Fitting a nanobody to the small subunit of molybdopterin converting factor

This site on the small subunit of Cohaesibacter molybdopterin converting factor posed a mixed chemical problem. Nonpolar strand residues and prolines needed covering, while neighboring loops offered hydroxyls, a carboxylate and backbone groups that are costly to bury without partners. All structures and effects here were computed, and none was confirmed by experiment.

Target sequence: MNITIQCFGAFRPFGEALLISVSHGATVADLHGLFLKKLKEIDPSFDNPILIDNSRFATETTLLASSTLLEEGMQLAVIPPVSGG

Starting nanobody: EVQLVESGGGLVQPGGSLRLSCAASGRTSSIFTMAWFRQAPGQEREFVAGIILEYGFTLYADSVRGRFTNSRDNSKNTLYLQMNSLRAEDTAVYYCAAIGENNEESDNLLKLVDYWGQGTLVTVSS

Numbering runs sequentially along each chain, not by an antibody scheme. Every substitution was in the binder, and each round was compared with the parent, the best design up to then.

Round 1 tested D107V in CDR3, where the backbone of Asp107 hydrogen-bonded to target Thr62. Predicted affinity fell sharply, and no reliable complex emerged. Valine has the same backbone groups, so the aspartate side chain may have been supporting the loop's shape.

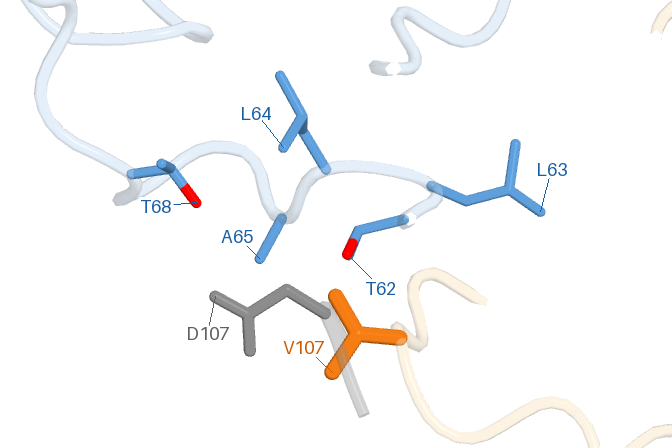
D107V near target Thr62, Leu63 and Leu64, with the old side chain gray, the new one orange and target residues blue. Each close-up shows one of several predicted models, with close polar atoms joined by dashes; the text counts only contacts that most of the models share.

Round 2 combined F32Y+Y55F+E101R+L109Q. Phe32 lay against target Arg56, Leu63 and Ile79, and Tyr55 covered target Phe8, Gly9, Ile79 and Pro80. Glu101 hydrogen-bonded to the target's Val82 backbone, while Leu109 met its Thr62 and Leu63. The predicted loss was large, leaving the placement uncertain. Added polarity around target Leu63 was one possible cause.

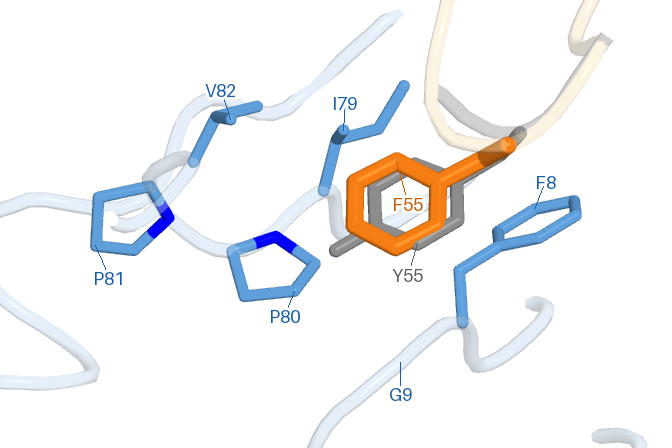
Y55F beside target Phe8, Gly9, Ile79 and Pro80.

Round 3 introduced F32V+E101R+S106K+D107Y. Phe32, Glu101 and Asp107 had the contacts described above, and Ser106 grazed target Leu63 and Ala65. The set was expected to reduce affinity greatly and gave no dependable structure. Valine may have covered too little nonpolar surface, and the new positive charges may have repelled target Arg56.

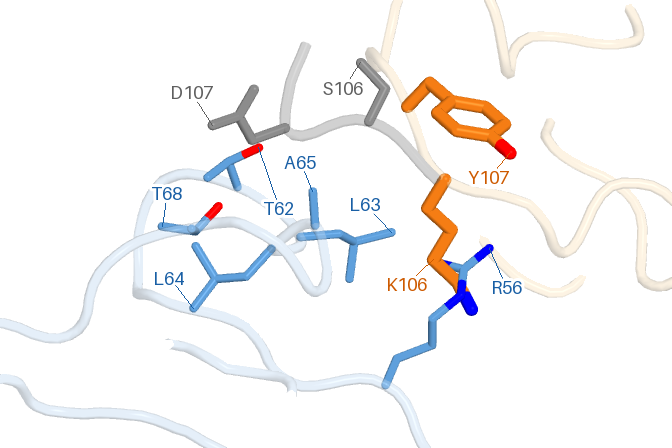
D107Y and S106K overlaid on the parent's pose, near target Arg56, Thr62 and Leu63.

Round 4 tried Y55T+E104L+D107T+L112S. Besides Tyr55 on the target's Phe8 patch and Asp107 at its Thr62, this replaced Glu104 and Leu112, which only brushed target Arg56 and Leu63, respectively. The predicted effect was strongly negative, with no credible binding geometry. Losing the ring or the aspartate could have been responsible.

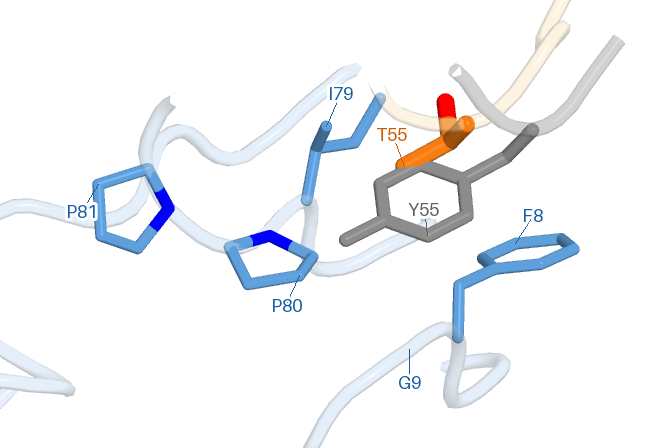
Y55T with target Phe8, Gly9, Ile79 and Pro80.

Round 5 made L59R in CDR2, where leucine rested on target Glu60, Thr61 and Thr62. A large predicted loss followed, and the nanobody could not be placed with confidence. Although arginine might pair with a glutamate, binder Arg65 already formed a salt bridge to target Glu60. The position probably favored leucine's shape and nonpolar surface.

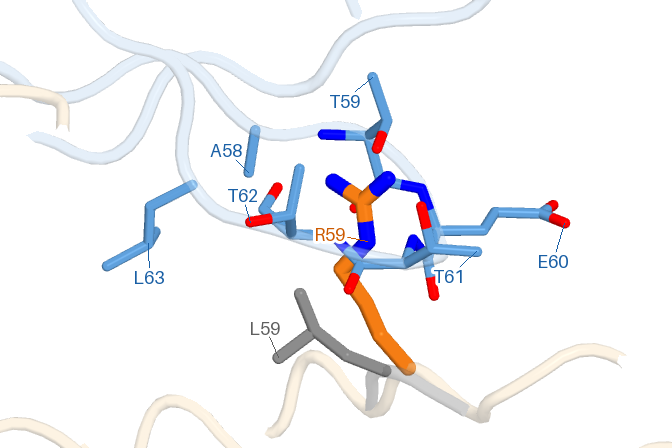
L59R overlaid on the parent's pose, beside target Glu60, Thr61 and Thr62.

Round 6 examined F57Y, at a CDR2 ring that contacted target Phe8, Thr59 and Ala77. Predicted affinity rose, and this variant became the parent. Tyrosine kept those contacts, reached target Ala58 and hydrogen-bonded to the target's Thr59 backbone, although binder Glu101 lost its bond to target Val82. The hydroxyl apparently suited the polar edge of a nonpolar patch.

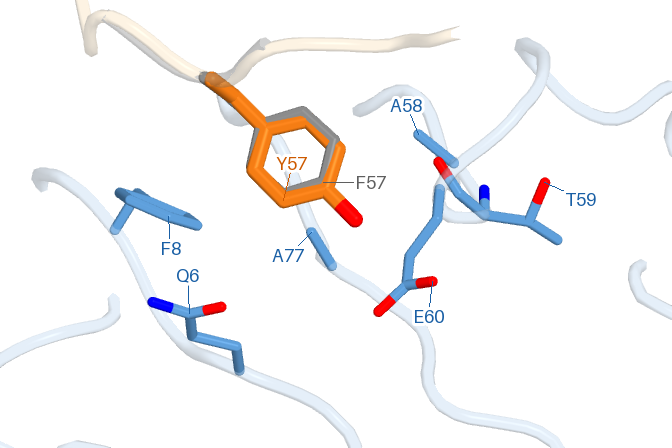
F57Y among target Phe8, Ala58, Thr59 and Ala77.

Round 7 brought I52V+N102S+E105Y+D107S. Ile52 touched target Ile79, and Asn102 had no lasting partner. Glu105 hydrogen-bonded to the side chain and backbone of target Ser66, and Asp107 to target Thr62 and Thr68. Predicted affinity dropped steeply, without a trustworthy complex. Removing both carboxylates may have unsettled CDR3, though their roles were not separated from the other substitutions.

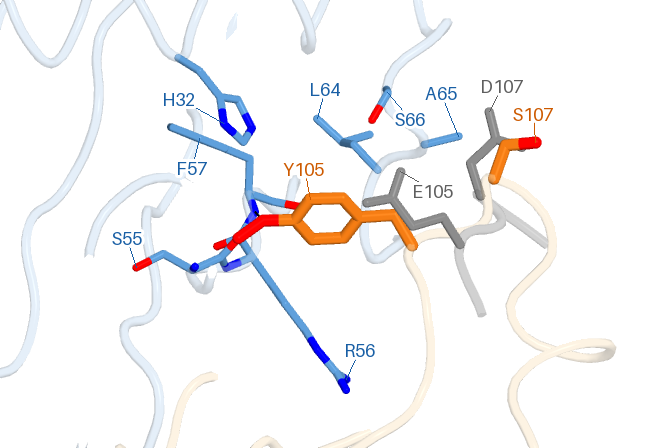
E105Y and D107S near target Arg56, Leu64, Ala65 and Ser66.

Round 8 tested N102Q alone, lengthening a side chain with no persistent target contact. Predicted affinity was essentially unchanged, and the parent was kept. The backbone of Gln102 hydrogen-bonded to target Arg56, evidently without net benefit.

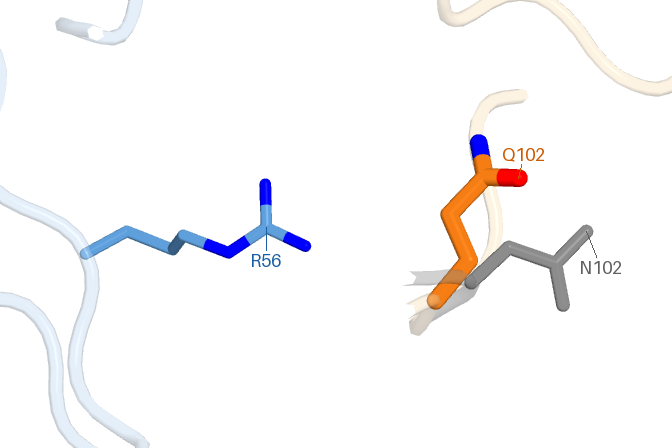
N102Q beside target Arg56.

Round 9 made E104A, at a glutamate that no longer touched the target consistently. The predicted effect was neutral, so the parent stayed. Alanine found no partner either, suggesting that this side chain contributed little.

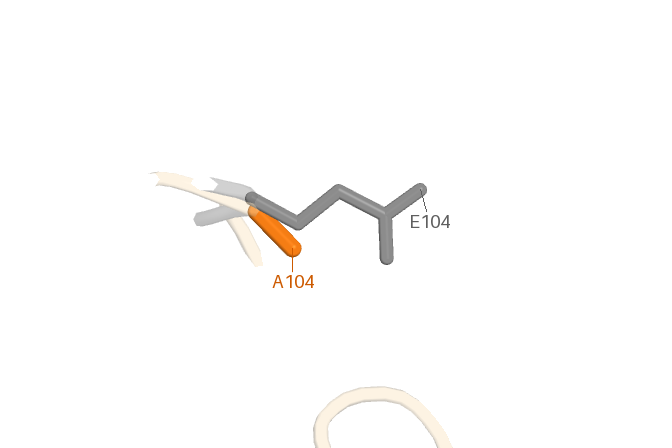
E104A, with no target residue close enough to draw.

Round 10 combined E54T+L59V+L109F+L112M. Glu54 lay on target Val82, Leu59 along target Glu60 to Thr62, and Leu109 on target Thr62 and Leu63, while Leu112 skimmed target Arg56 and Leu63. The result was a heavy predicted loss with an unresolved binding mode. Shrinking one leucine and enlarging another may have spoiled the fit around target Thr62.

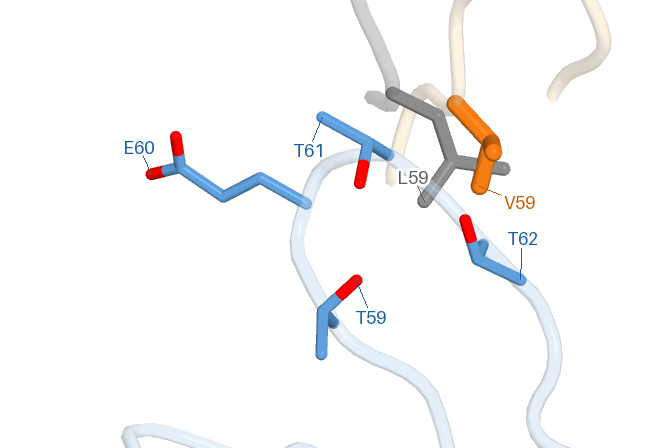
L59V alongside target Glu60, Thr61 and Thr62.

Round 11 tried N103L, replacing an asparagine that stayed clear of the target. Predicted affinity held about level, and the substitution was not retained. Leucine also made no stable contact, so its nonpolar surface presumably went unused.

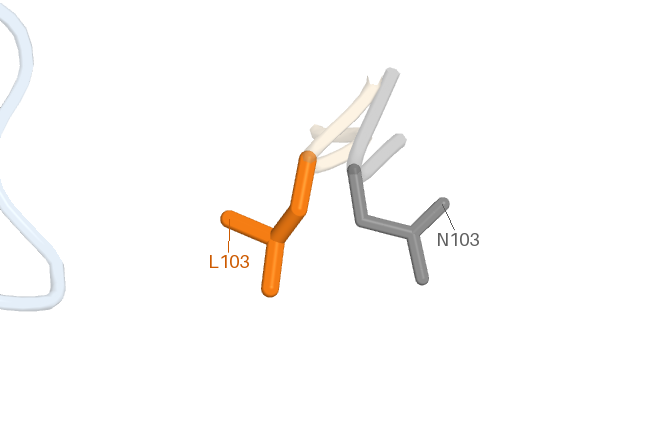
N103L, with no target residue within drawing range.

Round 12 introduced E101N+N102Q+N103L+E105D. Glu101 now only grazed target Val82, Asn102 and Asn103 lacked regular partners, and Glu105 hydrogen-bonded to target Ser66. The set was expected to enhance affinity and became the parent.

Asp105 kept the hydrogen bonds and settled against target Ala65 and Ser66. Asn101 rested on target Val82, Leu103 brushed target Arg56, and Gln102 remained unengaged. Elsewhere, binder Phe32 traded target Arg56 for Val82, the Glu104 backbone bonded to target Arg56, and Asp107 lost its bond to target Thr68. Since N102Q and N103L had each been neutral, the gain probably came from the shorter residues at 101 and 105 or from the combination.

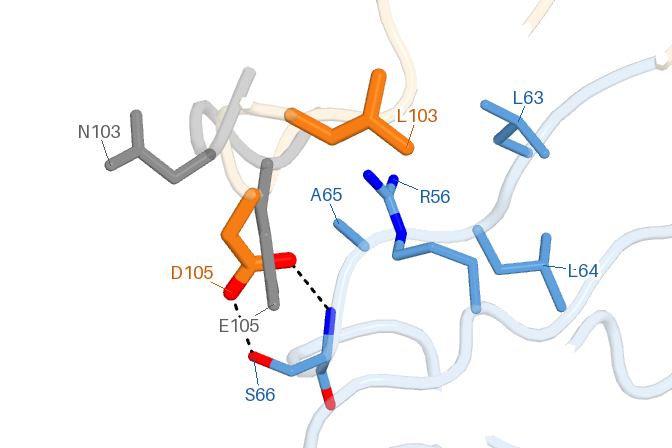
E105D and N103L near target Arg56, Ala65 and Ser66.

Round 13 tested E54F+L103D+D107L. Glu54 contacted target Val82, and Leu103 lightly touched target Arg56. Asp107 lay on target Leu64 and Ala65, with its backbone bonded to target Thr62. The predicted effect was severely negative, and no convincing complex formed. Replacing Asp107 may have sufficed, as in round 1, despite its nonpolar neighbors.

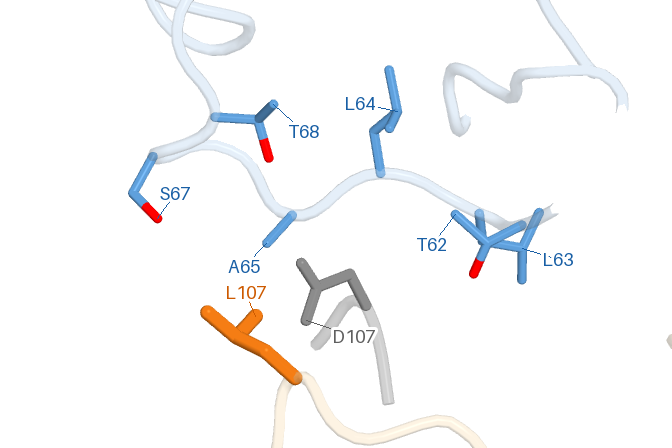
D107L overlaid on the parent's pose, near target Thr62, Leu64 and Ala65.

Round 14 made T33V+T58K+G100T. Thr33 and Gly100 had no sustained target contacts, and Thr58 just reached target Glu60. This gave a predicted gain, and all three were carried forward. Val33 grazed target Leu63, Lys58 remained marginal at target Glu60, and Thr100 had no partner. However, binder Gln102 now hydrogen-bonded to the target's Ile79 and Pro80 backbone and, through its own backbone, to target Arg56. The effect was plausibly indirect, perhaps because threonine restricted CDR3 more than glycine had.

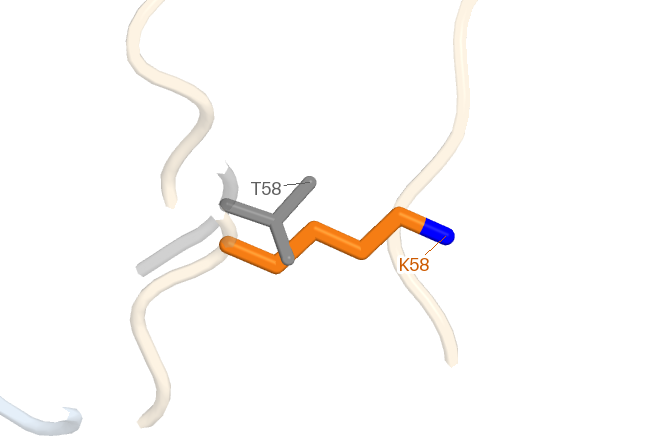
T58K, with no target residue near enough to show.

Round 15 applied Y57F+K58T+Q102N+D105E, restoring four starting residues. Tyr57 sat on target Phe8, Thr59 and Ala77, Lys58 brushed target Glu60, and Asp105 bonded to target Ser66. Gln102 touched target Pro81 and hydrogen-bonded to target Arg56, Ile79, Pro80 and Val82. Predicted affinity fell markedly.

Of those hydrogen bonds, Asn102 kept only the one to target Val82. Phe57 left target Thr59 for Ala58 and Ile79, whereas Thr58 still brushed target Glu60 and Glu105 still bonded to target Ser66. Binder Phe32 lost target Leu63, and Leu103 shifted toward it. Glutamine's reach seemed valuable in this parent, although the simultaneous changes prevented firm attribution.

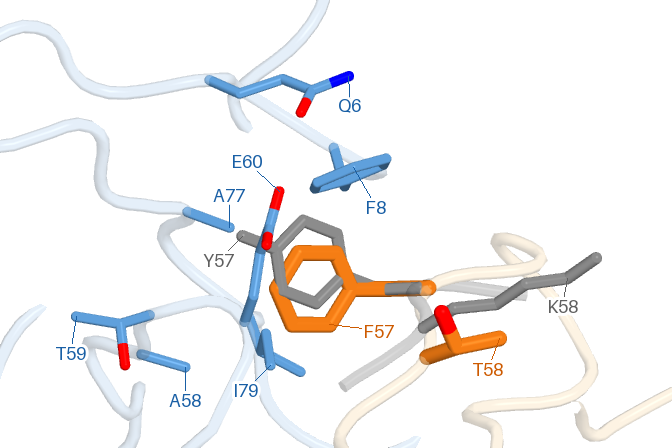
Y57F and K58T with target Phe8, Thr59, Glu60 and Ala77.

Round 16 combined L103Q+D105Y+D107M. Leu103 rested on target Asn54, Asp105 hydrogen-bonded to target Ser66, and Asp107 contacted target Leu64 and Ala65. The predicted loss was large, with no reliable placement. As in round 7, removing both acids may have disrupted the fit along this target loop.

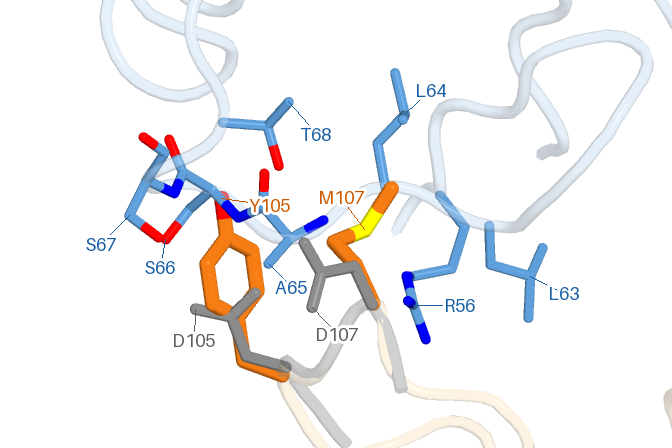
D105Y and D107M overlaid on the parent's pose, near target Leu64, Ala65 and Ser66.

The best design came from round 14 and carried T33V+F57Y+T58K+G100T+E101N+N102Q+N103L+E105D. Its predicted affinity was far above that of the start, with moderate confidence in the modelled interface.

Final nanobody: EVQLVESGGGLVQPGGSLRLSCAASGRTSSIFVMAWFRQAPGQEREFVAGIILEYGYKLYADSVRGRFTNSRDNSKNTLYLQMNSLRAEDTAVYYCAAITNQLEDSDNLLKLVDYWGQGTLVTVSS

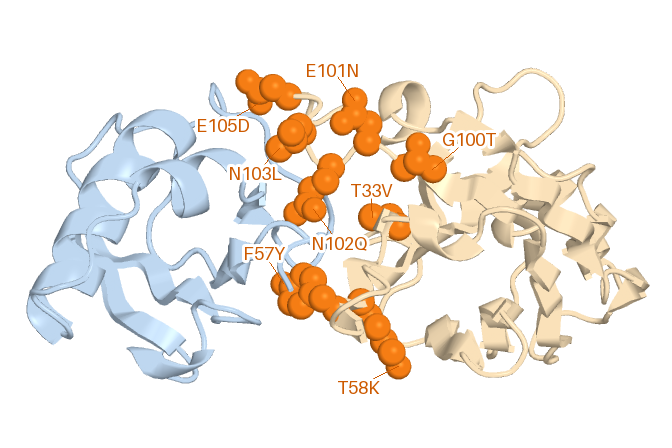
The final complex, with the target pale blue, the binder pale orange and side chains that differ from the start as orange spheres.

Overall, the predictions favored nonpolar cover over target Phe8, Leu63 and Ile79, supplied by binder Phe32, Ile52, Tyr55, Tyr57 and Leu109. Of these, only position 57 was tested alone, and tyrosine was preferred to phenylalanine. Along target Glu60 to Thr62, the favored design had Leu59 for packing, the Tyr60 backbone for hydrogen bonding and Arg65 for a salt bridge.

In CDR3, the predictions favored a small acid at 105 facing target Ser66, aspartate at 107, and a glutamine at 102 able to reach the target backbone from Ile79 to Val82. That glutamine engaged the backbone only after other positions had changed. Leucine at 103 and alanine at 104 made little difference alone. The clearest things to avoid were arginine at 59 and replacement of Asp107: every variant lacking that aspartate had a large predicted loss, though only valine was tested in isolation.